Client: What surface of the target does this antibody Fv cover?

Consultant: Mostly one face of a helix and its neighbouring loops on RimI, the ribosomal protein S18 acetylase from Paenibacillus. Every structure and binding effect here is computed rather than measured.

Client: The target sequence is: MSEVQICPMRIEDYDKIAHFWSKIFGNTISLEFDSRERISAYLKRNPEFSTVAKKGDDIIGTVLCGHDGRRGSLYHVAVSEEYRHKGIANEMVQRSLSLLKQEGIGHAMLFAYLENTTAIQYWKKNRWVALPNVLYHYKHL

The starting Fv is: VH: EVQLQESGPSLVKPSQTLSLTCSVTGDSVTKFLMNWIRKFPGNKLEYMGYINKRGQADYSPSLKSRISITRDTSKNQHYLQLNSVTSEDTATYYCASITAKTALFMEYWGQGTTLTVSS VL: DIVMTQSHKFMSTSVGHRVSITCKASQDVGTQLAWYQQKPGQSPKLLIYWARRRHTGVPDRFTGSGSGTDFTLTISNVQSEDLADYFCQQANEDPTTFGGGTKLEIK

Here is the predicted structure of the unmutated complex.
Amino acid sequence: MSEVQICPMRIEDYDKIAHFWSKIFGNTISLEFDSRERISAYLKRNPEFSTVAKKGDDIIGTVLCGHDGRRGSLYHVAVSEEYRHKGIANEMVQRSLSLLKQEGIGHAMLFAYLENTTAIQYWKKNRWVALPNVLYHYKHL
Amino acid sequence: EVQLQESGPSLVKPSQTLSLTCSVTGDSVTKFLMNWIRKFPGNKLEYMGYINKRGQADYSPSLKSRISITRDTSKNQHYLQLNSVTSEDTATYYCASITAKTALFMEYWGQGTTLTVSS
Amino acid sequence: DIVMTQSHKFMSTSVGHRVSITCKASQDVGTQLAWYQQKPGQSPKLLIYWARRRHTGVPDRFTGSGSGTDFTLTISNVQSEDLADYFCQQANEDPTTFGGGTKLEIK
């Protein structure tokens, strides 16, 4: 069985990444928001921080990661179902978090949907702290 | 190719301050999280602390009260200062870097410099 | 601090044989575990990281296994140049901590 590789996310893989995100996240993701152009700009602003897991030419996991000089953010954290429970998500997340730490970023944040109890339990088990008294607000500009 | 080299005194008297230099070649000190690790007689390794890419340092709790890690980007060097040394600080001192590839683990190590603390 | 224990300080073997070096963590470290090799007179070299991934240039005869608290470095088809100290490192919790080392001797 070929070895799973943990690599930086590259825009050259966008079509495979977008396909993976559509398959895993379905209705909870907008590929218009995460267009090739917007992800390319994100990766330029945040070089090296985002991570993919690859098996051969296939994308089997992602972490989209960046920072604004104060806080880091993780988005689109996922591993293909057949590759779960092998430590791959932890390797990708810890890679991204280590790179944030190396840049002097001492805090990271992420969002998890309340109905996604599996993700919430994963983050809790990995010592992420939920802030139940905070509402996320967004606005189209 | 990135190379790390420690330098400093080989002998220091008790109660003095140890000062060591880690010289970096092949890339800028600002591209690494640089760590200091020491190996005691008897083969035990101890992590001492790091300095990140922005020049912010953090230290092992056991050493926090007497350790300082700094850098000079113009000389491409990192520095370790350990105050109030005793014979228990006799060790080989290494600088080591963590990279994006290895994430949490030291990919490059210096050759090490042996310090004896003795009267 | 997480204590990393390598129960065998010395192991002896012969060329062509297989040896397994163990490392035990005092609490769950997931897969945030590395193995280093230090040959006499040399600095440490990274062999295995993330418990099982070989670093660049490390021969296939070195394999890492385990997760949680129990980890093993296996060297198959041992060669004379494998004479070294081997030690593990956990990176799950600060401060990172190391095992006491296992010195492999080749007859």
């Amino acid at each position: 069985m070929s070895e799973v590789q943990i690599c930086p996310m590259r825009i050259e893989d966008y079509d495979k990444i977008a396909h993976f995100w559509s398959k895993i996240f379905g209705n909870t993701i907008s590929l218009e928001f995460d267009s090739r152009e917007r992800i390319s700009a994100y990766l330029k602003r945040n070089p090296e921080f985002s991570t993919v897991a690859k098996k051969g030419d296939d994308i089997i996991g992602t972490v989209l990661c960046g920072h604004d000089g104060r806080r880091g953010s993780l988005y689109h954290v996922a591993v293909s179902e057949e590759y779960r429970h092998k430590g791959i998500a932890n390797e990708m997340v810890q890679r991204s978090l280590s790179l944030l730490k190396q840049e002097g970023i001492g805090h990271a944040m992420l969002f998890a949907y309340l109905e996604n109890t599996t993700a919430i339990q994963y983050w809790k088990k990995n010592r992420w702290v939920a802030l139940p008294n905070v509402l996320y607000h967004y606005k189209h500009l | 190719e990135v190379q790390l080299q420690e330098s400093g005194p080989s002998l220091v008297k008790p109660s003095q301050t140890l000062s060591l230099t880690c010289s970096v070649t092949g890339d800028s000190v600002t591209k690494f999280l640089m760590n200091w690790i020491r190996k005691f007689p008897g083969n035990k390794l101890e992590y001492m602390g790091y300095i990140n890419k922005r020049g912010q340092a953090d230290y092992s709790p056991s050493l926090k009260s007497r350790i300082s890690i700094t850098r000079d980007t113009s000389k491409n060097q990192h520095y370790l200062q350990l105050n109030s040394v005793t014979s228990e600080d006799t060790a080989t001192y290494y600088c080591a870097s963590i990279t994006a590839k290895t994430a949490l683990f030291m990919e490059y190590w210096g050759q090490g410099t042996t310090l004896t603390v003795s009267s | 601090d997480i204590v990393m224990t390598q129960s065998h300080k010395f192991m002896s073997t012969s060329v062509g044989h297989r040896v397994s070096i163990t490392c035990k963590a005092s609490q769950d470290v997931g897969t945030q575990l590395a193995w280093y090799q230090q040959k006499p007179g040399q600095s440490p070299k990274l062999l295995i990281y993330w418990a099982r991934r070989r670093h660049t240039g490390v021969p296939d005869r070195f394999t890492g296994s385990g997760s949680g608290t129990d980890f093993t470095l296996t060297i198959s088809n041992v060669q004379s140049e494998d004479l070294a100290d081997y030690f593990c490192q956990q990176a799950n919790e600060d401060p990172t901590t190391f095992g006491g080392g296992t010195k492999l001797e080749i007859k």

How do they meet?

Consultant: I label antibody residues heavy or light, numbered sequentially along each chain; unlabelled residues are the target's. Heavy L33, Y50, K53 and R54 gather around K101, Q102 and E103 at the helix's end. Light W50 rests against E91 and Q94, while light R53, E93 and D94 form salt bridges with E91, R127 and K101, respectively.

Client: Which way does heavy R54M with light R52N shift affinity?

Consultant: Downward, by prediction. Heavy R54, in CDR-H2, lies against E103 and hydrogen-bonds to its backbone, a bond methionine's side chain cannot donate. Light R52, in CDR-L2, has no consistent partner. The variant cannot be placed reliably, and neither substitution is isolated. The starting design remains the current lead.

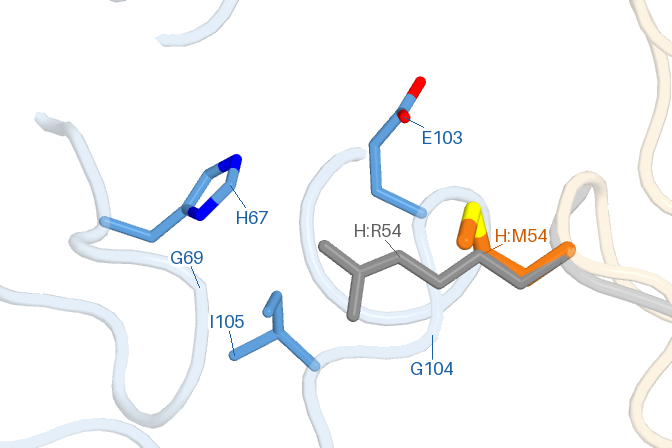
Heavy R54M near G69, E103 and G104, with the old side chain gray, the new one orange and target residues blue. Only one of the repeated predictions is pictured each time, with dashes for its possible hydrogen bonds; the discussion ignores those that don't recur across predictions.

Client: True or false: the variant with heavy L33I, I98L and L104R outperforms the current lead.

Consultant: False; it is predicted to underperform. Heavy L33 in CDR-H1 leans on Q102, while heavy I98 and L104 in CDR-H3 skim the helix around S98. Altered branching or the added charge might fit poorly, but the new contacts are uncertain.

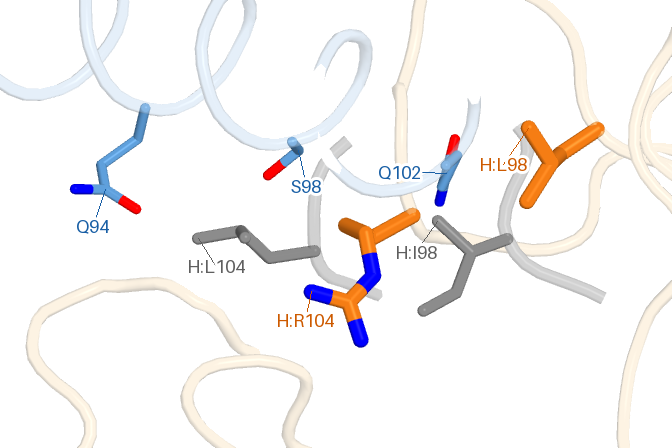
Heavy L104R and I98L beside Q94, S98 and Q102.

Client: Is the Fv a worse binder after heavy Y50R?

Consultant: Yes, predicted binding is far worse, with no dependable pose. The ring of heavy Y50, in CDR-H2, lies against K101. Arginine removes that aromatic surface and would put a positive charge beside a lysine, either of which could explain the loss.

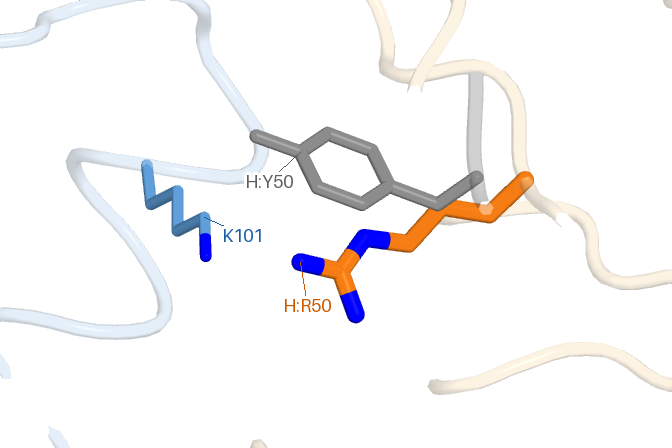
Heavy Y50R beside K101.

Client: Predict how light R52D shifts affinity.

Consultant: Downward; affinity is expected to drop. Light R52 has no stable target contact in the current lead, and the variant's placement is unclear, so contacts don't explain the cost of this charge reversal.

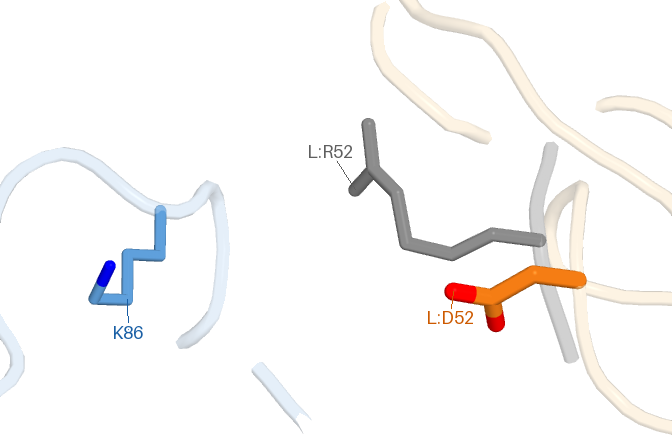
Light R52D with the target's K86.

Client: True or false: heavy Y50L with heavy A100P beats the current lead.

Consultant: False; it falls far behind in the predictions and finds no convincing pose. Leucine removes the ring against K101. Heavy A100, in CDR-H3, only grazes R95, L99 and Q102, but proline could constrain the loop. Either substitution might be responsible.

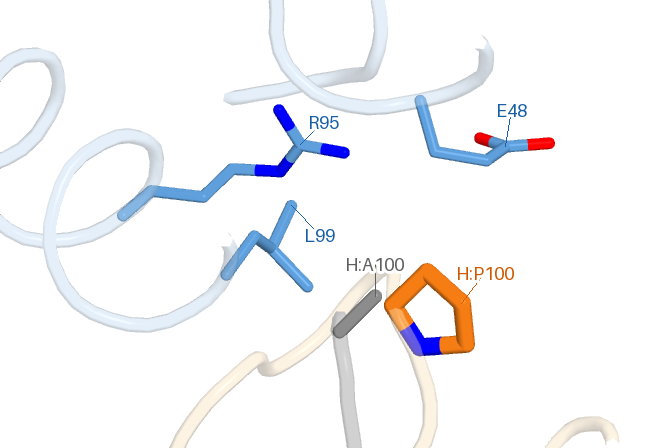
Heavy A100P near E48, R95 and L99.

Client: Is binding worse after heavy Q56L, heavy A100Y and light E93D?

Consultant: Yes, modelled binding is worse. Heavy Q56 in CDR-H2 only brushes G104. Tyrosine might crowd the helix, and the shorter aspartate in CDR-L3 might struggle to keep the bridge to R127. Without a trustworthy pose, these remain guesses.

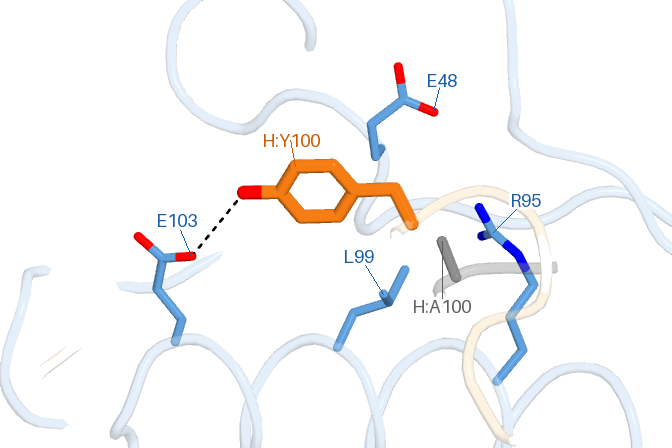
Heavy A100Y amid E48, R95, L99 and E103.

Client: In which direction does light W50Y move affinity?

Consultant: Neither; predicted affinity is about unchanged. The smaller CDR-L2 ring gives up packing against E91 and Q94 and just grazes R95. Light R53 loses its bridge to E91, while heavy I98 settles against Q102, perhaps compensating. The starting design stays the current lead.

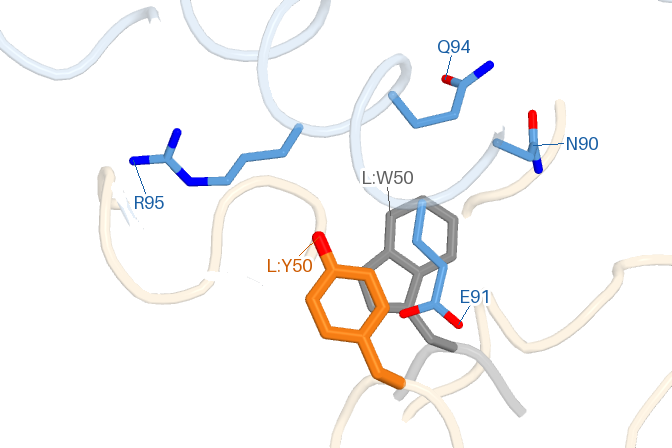
Light W50Y beside E91, Q94 and R95.

Client: True or false: heavy L33M outperforms the current lead.

Consultant: True, it is predicted to bind better. Leucine contacts Q102, whereas methionine lies against both K101 and Q102. Its longer, flexible side chain plausibly follows the hydrocarbon portions of these polar residues. The backbone of light N92 also gains a hydrogen bond to R127. This variant becomes the current lead.

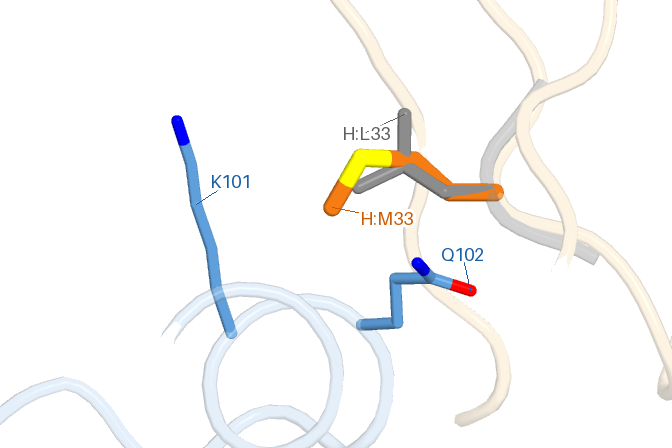
Heavy L33M beside K101 and Q102.

Client: Is it a worse binder after heavy N52Q, heavy T99N and light D94G?

Consultant: Yes, far worse by prediction. Heavy N52 rests against Q102, heavy T99 brushes it, and light D94 pairs with K101. Glycine cannot keep that salt bridge, and glutamine may crowd Q102, but the variant's pose is unresolved and the effects cannot be separated.

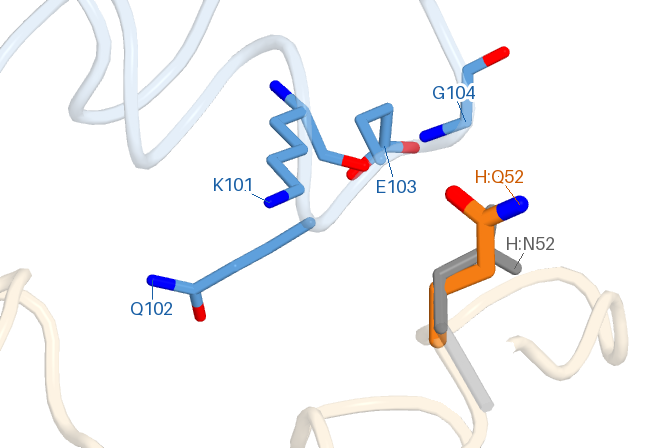
Heavy N52Q near K101, Q102 and G104.

Client: Which way does heavy R54H shift affinity?

Consultant: Sharply downward in the predictions, leaving no reliable pose. Histidine is shorter than arginine and mostly neutral, so it probably cannot reproduce the hydrogen bond to the backbone of E103. Exposed carbonyls at a helix's end generally suit a long, positive donor.

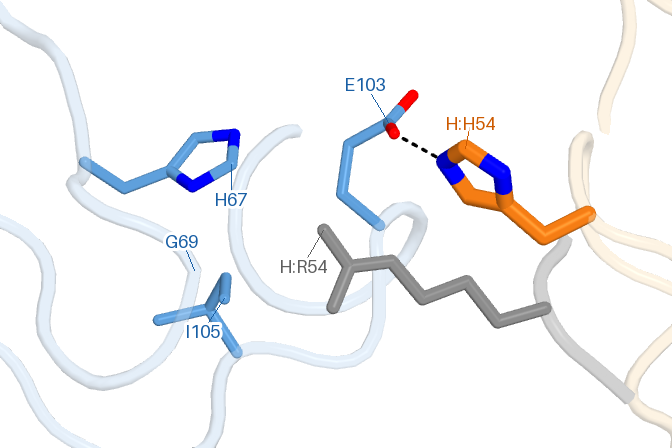
Heavy R54H near H67, G69 and E103.

Client: True or false: light R53L with light E93L beats the current lead.

Consultant: True, computed binding improves. Light L53 merely skims E3 through I6, surrendering arginine's bridges to E3 and E91 and its bond to the V4 backbone. However, light R52 takes over that bond, light T31 hydrogen-bonds to E91, and heavy A100 meets E48. Light E93 only brushes R127 beforehand; its replacement has no steady partner, and light N92 loses its bond there. The rearrangement may outweigh the losses, though neither substitution can take sole credit. Both carry forward.

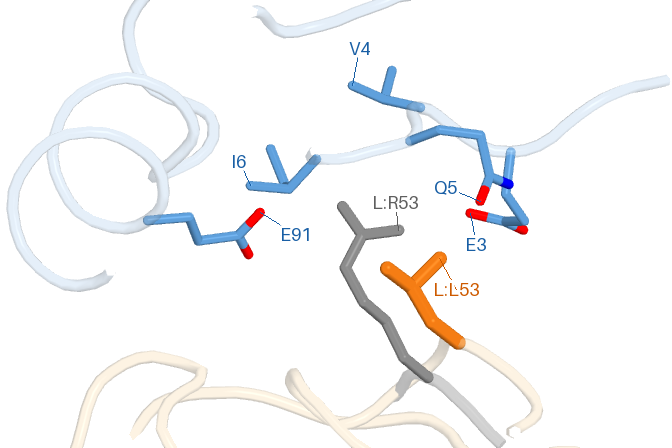
Light R53L beside E3, V4, Q5, I6 and E91.

Client: Is binding worse after heavy I98F, A100V and L104P?

Consultant: No, it is predicted to be better. Heavy F98 lies against S98 and Q102, where isoleucine only grazes Q102. Heavy V100 keeps E48 and trades packing against L99 for a backbone hydrogen bond to R95. Proline moves the contact at heavy 104 from S98 to Q94.

Nearby, heavy M33 gains a backbone bond to Q102 and heavy N52 reaches G104. Heavy A103 shifts from R95 to L99, losing its backbone bonds to S98 and Q102. CDR-H3 seems to reseat along the helix, and the substitutions enter the current lead together.

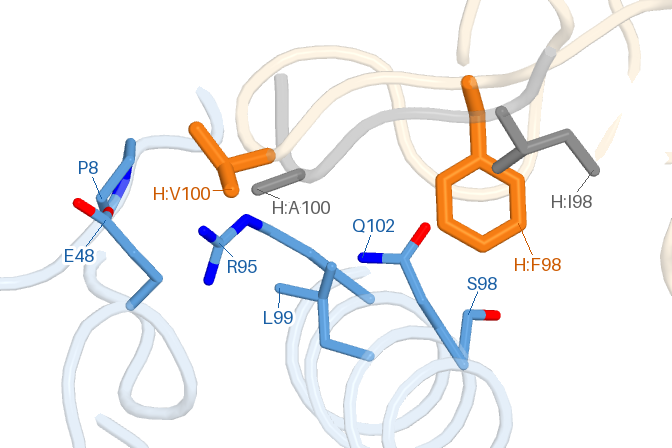
Heavy A100V and I98F among E48, R95, S98 and Q102.

Client: Predict the shift with heavy F98A, light N92Y and light L93E.

Consultant: Neither direction; expected affinity is about the same, so the current lead stays. Alanine retains only slight contact with Q102, and the recent gains at heavy M33 and N52 disappear. In the current lead, light N92 again bonds to R127 and light L93 rests against it; tyrosine and glutamate replace these contacts with packing and a salt bridge. Light W50 also meets R95. Light-chain gains may offset heavy-chain losses.

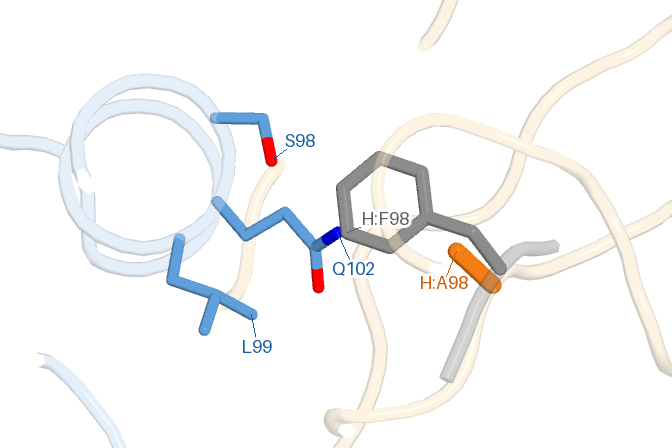
Heavy F98A beside S98, L99 and Q102.

Client: True or false: heavy K101G, heavy P104L and light R52I together outperform the current lead.

Consultant: False; predicted binding is far weaker, with no credible placement. Light R52 now bridges to E3 and E91 and bonds to the V4 backbone, which isoleucine's side chain cannot do. That is a plausible cause, but heavy P104 contacts Q94, and although heavy K101 has no regular partner, replacing both could loosen CDR-H3.

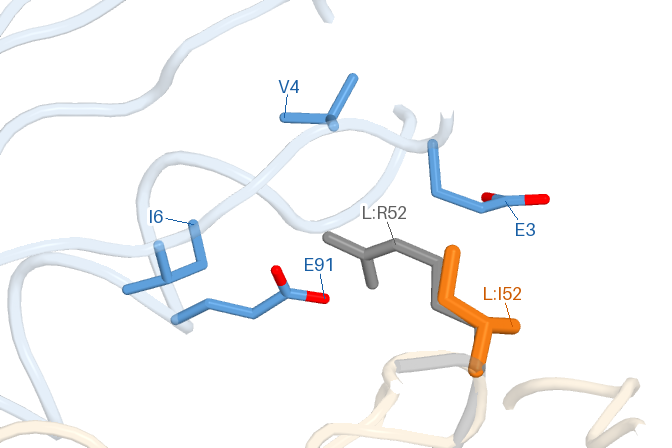
Light R52I, laid onto the earlier design's pose, near E3, V4 and E91.

Client: Is the Fv a worse binder after heavy Y50F, light T31K and light L53P?

Consultant: Yes, far worse as modelled. Phenylalanine keeps the ring that meets K101 but lacks the hydroxyl. Lysine may be too long to preserve the CDR-L1 hydrogen bond to E91, despite its complementary charge. Proline replaces a leucine touching Q5 and could distort CDR-L2. The pose is too uncertain to distinguish these explanations.

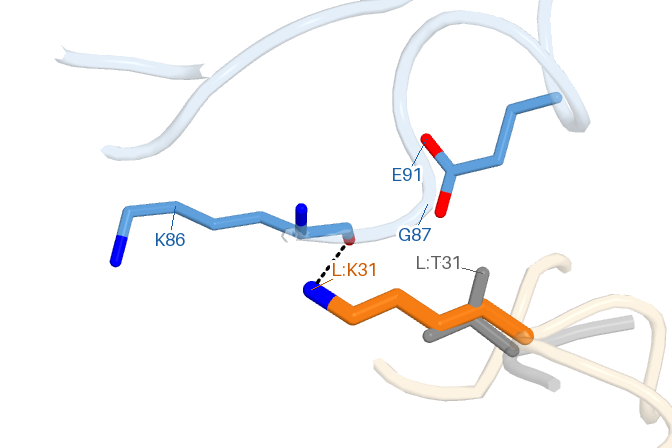
Light T31K near K86, G87 and E91.

Client: Where does affinity go with heavy R54Y, light W50Y and light A91S?

Consultant: Steeply downward, by prediction. Heavy R54 bonds to the backbones of G69 and E103 and lies against G104; tyrosine touches and hydrogen-bonds to E103 alone. Light Y50 keeps I6 and E91 but loses Q94, light S91 grazes Q94 as alanine does, and light N92 loses its bond to R127. Since light W50Y alone ties in an earlier background, losing the arginine is the likeliest cause, though it isn't isolated here.

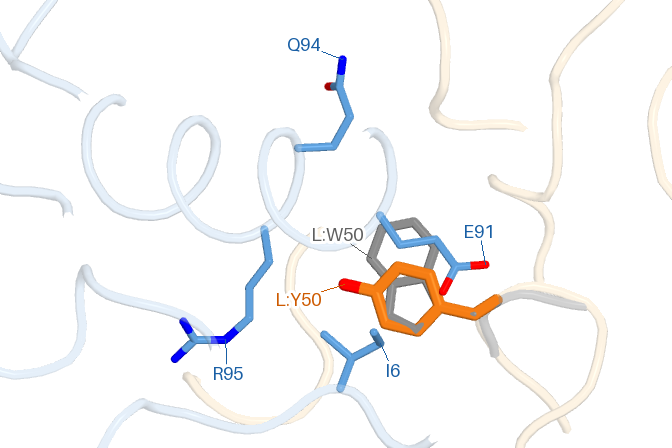
Light W50Y beside I6, E91, Q94 and R95.

Client: Which design is best overall?

Consultant: The one carrying heavy L33M, I98F, A100V and L104P with light R53L and E93L. It is predicted to bind far better than the start, with a confidently modelled interface.

Its sequence is: VH: EVQLQESGPSLVKPSQTLSLTCSVTGDSVTKFMMNWIRKFPGNKLEYMGYINKRGQADYSPSLKSRISITRDTSKNQHYLQLNSVTSEDTATYYCASFTVKTAPFMEYWGQGTTLTVSS VL: DIVMTQSHKFMSTSVGHRVSITCKASQDVGTQLAWYQQKPGQSPKLLIYWARLRHTGVPDRFTGSGSGTDFTLTISNVQSEDLADYFCQQANLDPTTFGGGTKLEIK

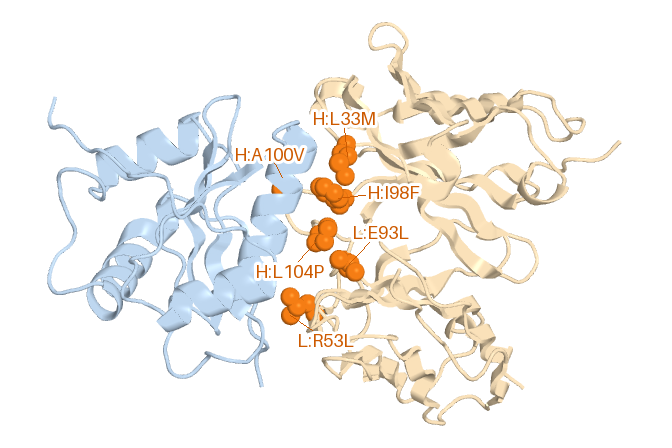
The whole final complex, with the target pale blue, the binder pale orange and side chains that differ from the start as orange spheres.

Client: What does this target want from a binder?

Consultant: The predictions favor close packing along the helix, with polar anchors at its ends. Around K101 and Q102, that means flexible methionine at heavy 33, tyrosine at heavy 50, compact asparagine at heavy 52 and an acid at light 94. Around E103, they favor long, positive side chains: heavy K53 for the salt bridge and especially heavy R54 for backbone hydrogen bonds.

Mid-helix, hydrophobic heavy F98, V100 and P104 are favored as a set. Near E91, the preferred design offers a small hydroxyl at light 31, an aromatic ring at light 50, and arginine at light 52 beside leucine at light 53. R127 appears to accept either packing or an acidic partner.

The predictions argue against replacing heavy R54 or Y50, or light R52. Every variant doing so fares worse, although only heavy R54H, heavy Y50R and light R52D show that cost in isolation.